Nanobody edits at a helix and strand site on Lar

A proline within a helix was the most distinctive residue of the site on the target, restriction alleviation protein Lar from Lachnospiraceae. The binder was a nanobody of 123 residues. All structures and binding effects described here came from prediction, and none was measured in a laboratory.

Target sequence: MRKEWIDIIPQIANDFDSIHQIKCPNCGKNEMEYIYIGDKKTKIGYLQIWCNECLKGIYVSRAVAPQNARFVTYDDDLKNIVPKYEFIEG

Starting nanobody: QVQLQESGGGLVQAGSSLRLACAATGSISSIQMMGWYRQAPGKQRGMVAIITSDGGTYYADSVKGRFTISRDNAKNTVYLQMNSLKPEDTATYYCHALVPIGDGRYLLLESYWGQGTQVTVSS

Predicted structure:
Amino acid sequence: MRKEWIDIIPQIANDFDSIHQIKCPNCGKNEMEYIYIGDKKTKIGYLQIWCNECLKGIYVSRAVAPQNARFVTYDDDLKNIVPKYEFIEG
Amino acid sequence: QVQLQESGGGLVQAGSSLRLACAATGSISSIQMMGWYRQAPGKQRGMVAIITSDGGTYYADSVKGRFTISRDNAKNTVYLQMNSLKPEDTATYYCHALVPIGDGRYLLLESYWGQGTQVTVSS
């Protein structure tokens, strides 16, 4: 399960909409979502990937949003974008 | 901490080849993946190639068939062989690594970036 969660990152790097076709490694549902959240000026922040069904996820610190990725800033209302989810145990 | 050092960039003519290297040093237990991103002036940084710890490879569509990523596990070094270079490949190329943080109980990762190496392809 750890590997399948990590491998989501390169699978979506060429086509971020493809995340909606990836089954959750934990529960098997097509409910995966991602976002890059970061500073408006530097674009440095976090990548978050989670499942909207089982509310499990991972994050990557010090991420820089790739081209054409969904990106929001710390000035945006994040409460309506990212649910409370639990980190995947290793 | 982890430090990434790129090398191998330069100015070449279209159709030429270059080989980039990225050496990872520092206090690390393992690297989950390493890869190359690039950024041209006025553009956002984009993925070029990624290699995972089990040897899986991923490429941007624009470089498939021309670029090859490989790894030397003994040296924590990744290479990018860039063949048939085009002017649109001109960019700063950044090495990237994802490294587990903490005691490994949770799947938490940290990105590390190199300082970048310039590749310029003239027509």

Residues were numbered sequentially along each chain, not by an antibody scheme. In the starting model, the nanobody's CDR1 and CDR2 loops covered the target helix around Ile6 and Pro10. CDR3 formed backbone hydrogen bonds with the target strand at Tyr59 and Ser61 and with the tail at Ile88 and Gly90. Each candidate was made from the best design so far, the incumbent, and compared with it.

(1) According to the prediction, L107Q+S111E bound far worse than the incumbent and was dropped. In CDR3, Leu107 had nestled among target Arg2, Trp5, Ile6, Ile58 and Ile88, while Ser111 had paired its backbone with target Ser61. The candidate could not be placed reliably. A polar glutamine probably suited that largely hydrophobic pocket poorly, although the two edits could not be separated.

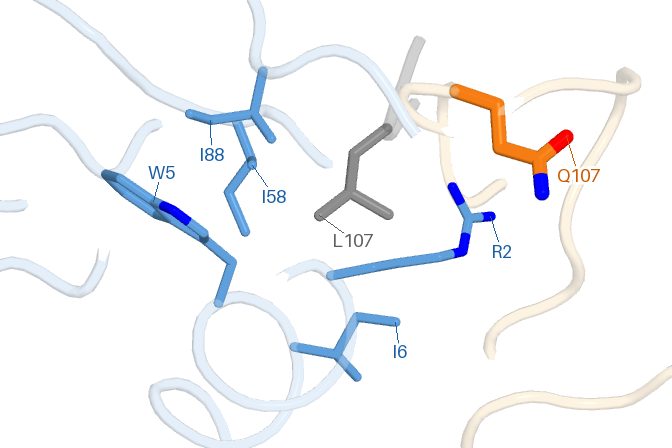
L107Q overlaid on the incumbent's pose near target Arg2, Trp5, Ile6, Ile58 and Ile88, with the old side chain gray, the new one orange and target residues blue. In every panel, a dashed line is a polar contact in that particular model; some don't hold up in repeat predictions, and the text doesn't count them.

(2) Variant D54E behaved in the model as a severely compromised binder and was discarded. Asp54 in CDR2 had formed a salt bridge with target Lys3, but no dependable pose emerged with glutamate. Because the charge was preserved, the extra methylene may have spoiled the geometry, though the contacts did not explain so large an effect.

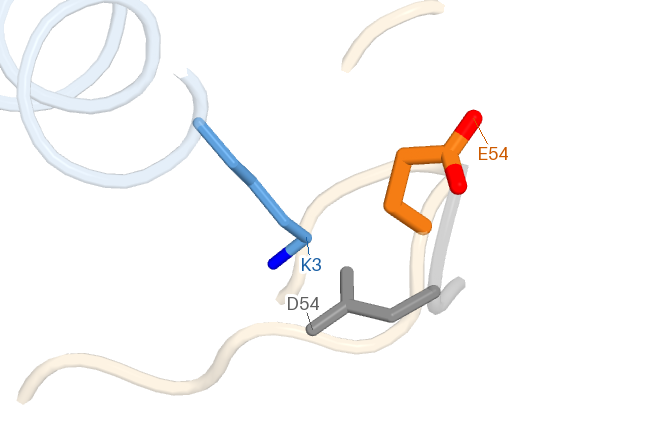
D54E beside target Lys3.

(3) The L98T+Y106W mutant was expected to bind far less avidly than the incumbent and was not kept. In CDR3, Leu98 had rested against target Ile9, and Tyr106 against Phe87 and Glu89 of the tail. The mutant's placement was uncertain. Threonine offered less hydrophobic surface and tryptophan demanded more room, so either could have been responsible.

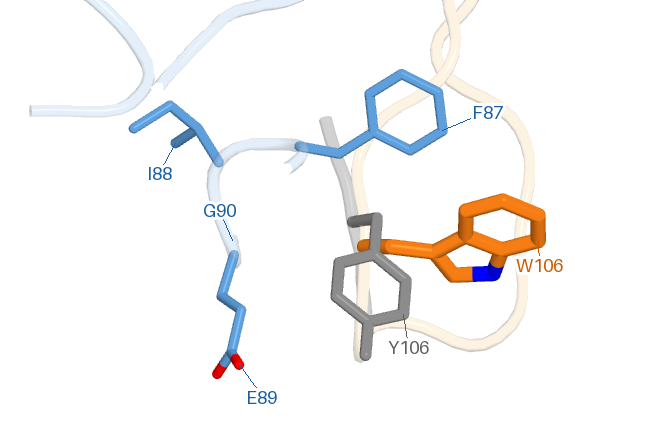
Y106W overlaid on the incumbent's pose near target Phe87, Ile88, Glu89 and Gly90.

(4) Put simply, M33A made the modelled binder stick less tightly, and the incumbent stayed. Met33 in CDR1 had spanned target Ile6 and Pro10, whereas alanine only grazed Pro10 and the nanobody adopted a different pose. The long, flexible methionine apparently filled space against the helix that a methyl group could not.

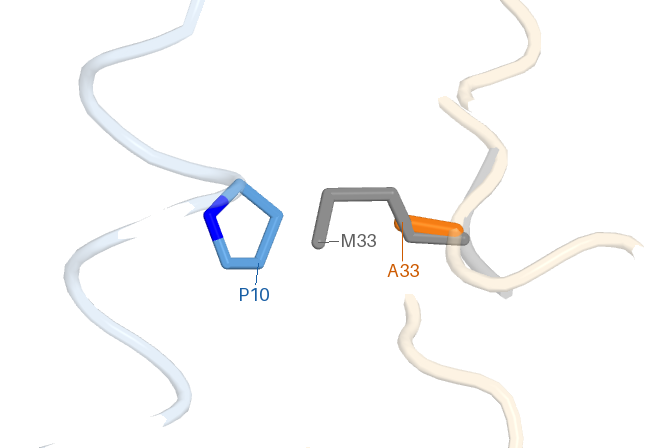
M33A near target Pro10, with the earlier binder overlaid on the new pose.

(5) Y58V worsened predicted binding sharply and was rejected. Tyr58 in CDR2 had lain against target Pro10 and Gln11, and the valine variant found no convincing pose. Aromatic rings stack well on proline, and a short, branched side chain presumably could not replace that flat surface.

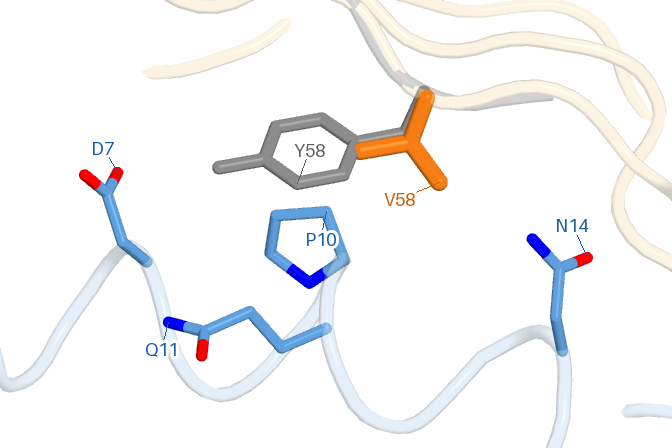
Y58V overlaid on the incumbent's pose near target Asp7, Pro10, Gln11 and Asn14.

(6) The prediction had Y58D binding far worse than the incumbent, which was retained. The ring that had covered target Pro10 and Gln11 was again removed, and the docking became unreliable. A negative charge near target Asp7 may have added a penalty, but the valine result suggested that losing the ring was enough.

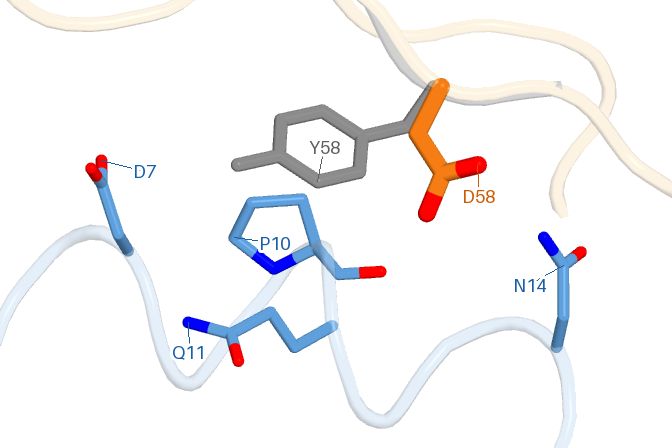
Y58D overlaid on the incumbent's pose near target Asp7, Pro10, Gln11 and Asn14.

(7) Variant M33E+S111E behaved computationally as a much poorer binder and was set aside. Met33 had covered target Ile6 and Pro10, and Ser111 had adjoined Ser61 and Arg62. No trustworthy complex was obtained. A carboxylate against the hydrophobic helix face was a plausible cause, but S111E, present in candidate 1 as well, was never tested alone and could have contributed to both results.

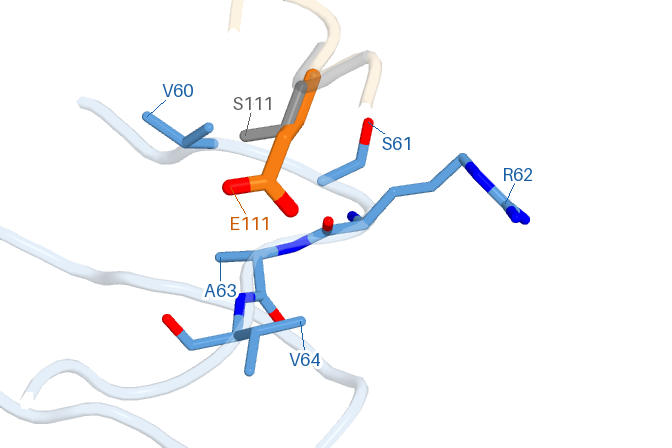
S111E overlaid on the incumbent's pose beside target Val60 to Val64.

(8) The L107R mutant was predicted to bind far less avidly and was not adopted. Leucine had occupied the pocket formed by target Trp5, Ile6, Ile58 and Ile88, while the arginine variant had no credible pose. The edit would have put a long, charged group among hydrophobic residues and beside the like-charged target Arg2. Consistent with candidate 1, the position appeared to need a nonpolar side chain.

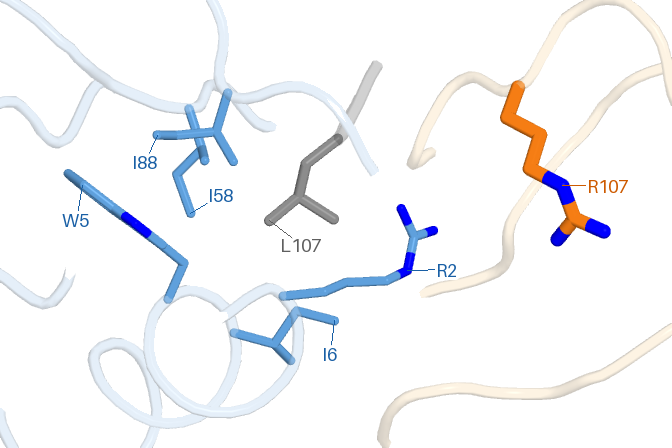
L107R overlaid on the incumbent's pose near target Arg2, Trp5, Ile6, Ile58 and Ile88.

(9) In short, Y58S+L109I made the binder stick far less tightly in the model, and neither edit was kept. Tyr58 had covered target Pro10 and Gln11, while Leu109 in CDR3 had contacted Val60 and paired its backbone with Tyr59 and Ser61. The candidate's position was unresolved. Loss of the tyrosine could have accounted for this alone, leaving the effect of isoleucine unknown.

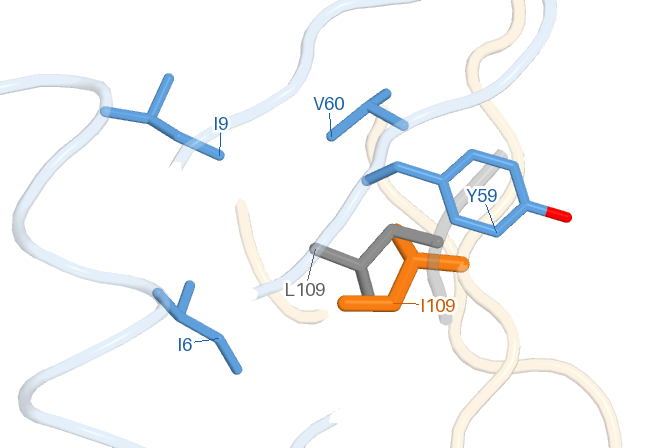
L109I overlaid on the incumbent's pose near target Ile6, Ile9, Tyr59 and Val60.

(10) Y58H strongly worsened computed binding and was likewise discarded. Histidine supplied a ring in place of the one lying on target Pro10 and Gln11, yet gave no reliable pose. Taken together, the substitutions here suggested a need for a large aromatic face, which the smaller, more polar imidazole did not meet.

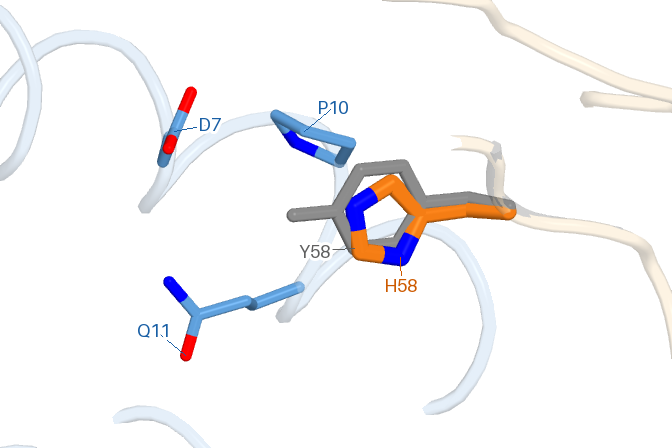
Y58H overlaid on the incumbent's pose near target Asp7, Pro10 and Gln11.

(11) According to the prediction, L108E bound far better than the incumbent and replaced it. Leu108 in CDR3 had contacted target Tyr59 and Phe87, and glutamate kept only Phe87. Elsewhere, nanobody framework residue Gln44 gained contact with target Lys43 and hydrogen bonds to the backbone of Ala65 and Pro66, while nanobody Glu110 lost its hydrogen bond to target Ser61. The local contacts did not explain the gain, which may have reflected a small shift in how the framework sat.

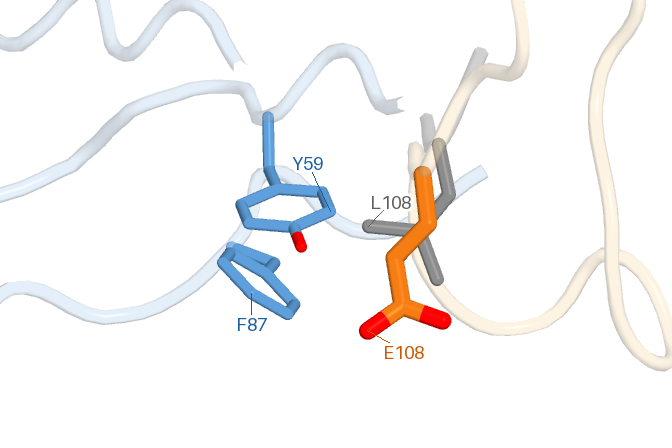
L108E beside target Tyr59 and Phe87.

(12) Variant G56S+P100D behaved as an improved binder in the model and became the incumbent, retaining Glu108. Position 56 in CDR2 made no consistent target contact before or after. In CDR3, Pro100 had only brushed target Arg2, whereas aspartate formed a salt bridge with it. That pairing was a plausible source of the gain, but neither edit was isolated.

Other contacts also moved. Nanobody Glu108 exchanged target Phe87 for a hydrogen bond to Tyr59, Leu98 reached target Val60, and Leu107 lost target Ile58. Nanobody Asp54 came close to the like-charged target Asp7.

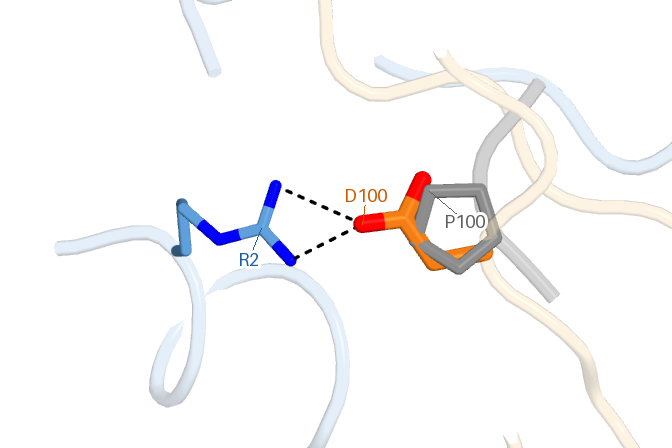
P100D beside target Arg2.

(13) The G104W mutant was expected to bind less avidly than the incumbent and was dropped. Gly104 in CDR3 had made marginal contact with target Gly90, and the much larger tryptophan merely skimmed Arg2 and Gly90. The contacts did not explain the decline, though the loop may have relied on glycine's backbone freedom.

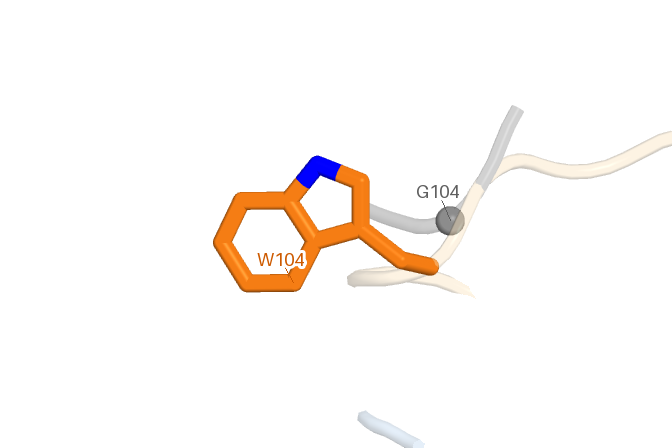
Close-up of G104W, with no target residue near enough to be drawn.

(14) Put simply, D100N+E108L left the modelled binder sticking about as tightly as before, so the incumbent stood. Neutral Asn100 lost the salt bridge and only grazed target Arg2. The restored Leu108 gave up the hydrogen bond to target Tyr59 and lay against Phe87. The close approach of nanobody Asp54 to target Asp7 also disappeared, perhaps offsetting these losses. Neither acidic side chain thus seemed indispensable, which cautioned against attributing the earlier gains to charge alone.

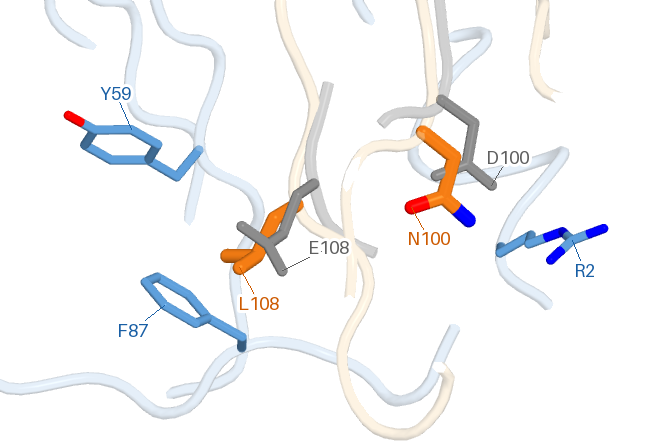
D100N+E108L near target Arg2, Tyr59 and Phe87.

(15) L109Q greatly worsened predicted binding and was rejected. In the incumbent, Leu109 lay between target Ile6 and Val60 while its backbone bonded to Ser61. The glutamine variant could not be docked with confidence. Glutamine could in principle make the same backbone bonds, so the likelier problem was a polar amide in the hydrophobic seam between helix and strand.

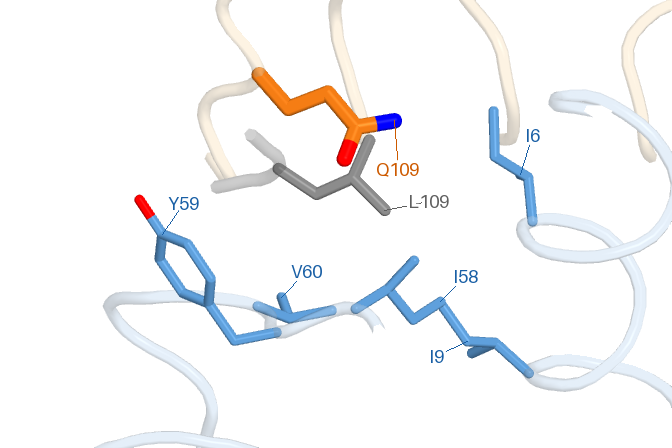
L109Q overlaid on the incumbent's pose near target Ile6, Ile9, Ile58, Tyr59 and Val60.

(16) The prediction had I101P binding worse than the incumbent, and the edit was not carried forward. Ile101 in CDR3 had been in faint contact with target Ser61, and proline made no lasting contact. Nanobody Leu107 regained target Ile58, but Glu108 and Glu110 lost their hydrogen bonds to target Tyr59 and Ser61. Proline's constrained backbone may have distorted the loop where it met the strand.

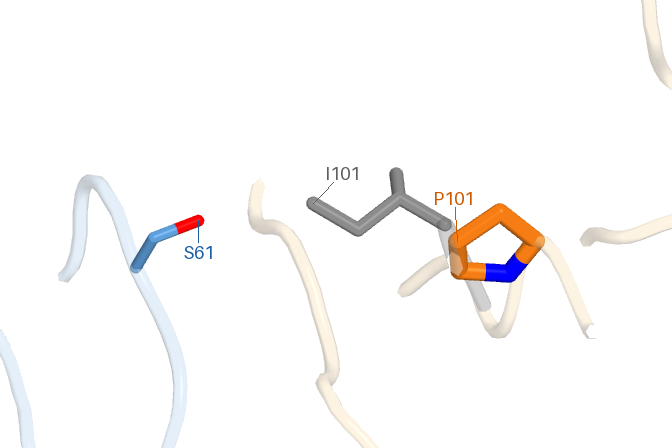
I101P beside target Ser61.

The best design overall was candidate 12, carrying G56S+P100D+L108E. It was predicted to bind far better than the starting nanobody, with a confidently modelled interface.

Final nanobody: QVQLQESGGGLVQAGSSLRLACAATGSISSIQMMGWYRQAPGKQRGMVAIITSDGSTYYADSVKGRFTISRDNAKNTVYLQMNSLKPEDTATYYCHALVDIGDGRYLELESYWGQGTQVTVSS

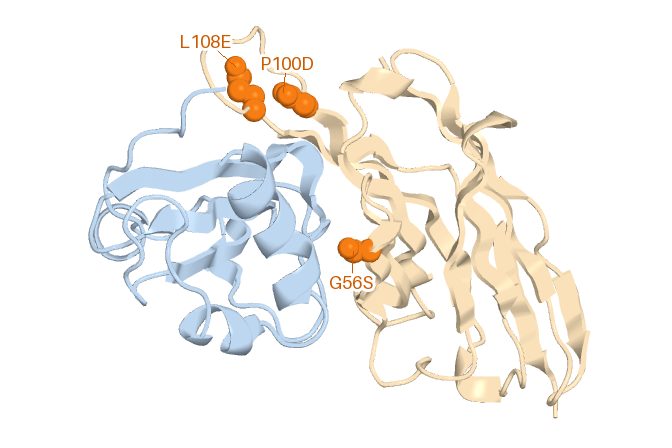
The final complex, with the target pale blue, the binder pale orange and the side chains that differ from the start shown as orange spheres.

Overall, the predictions favored a binder that covered the target's hydrophobic helix face and paired its CDR3 backbone with the neighboring strand and tail. On the nanobody, this meant a long nonpolar Met33 over target Ile6 and Pro10, a broad aromatic Tyr58 on Pro10 and Gln11, and leucines at 107 and 109 against Ile6, with the latter also meeting Val60. The short acidic Asp54 was preferred opposite target Lys3. Positions 100 and 108 were more permissive: aspartate and glutamate suited target Arg2 and Tyr59, but asparagine and leucine together did about as well.

The predictions disfavored polar or charged replacements for Leu107 and Leu109, smaller side chains at 33 and 58, and a longer acid at 54. They also argued against proline at 101 and tryptophan at 104, where CDR3 made little direct contact but its shape probably mattered.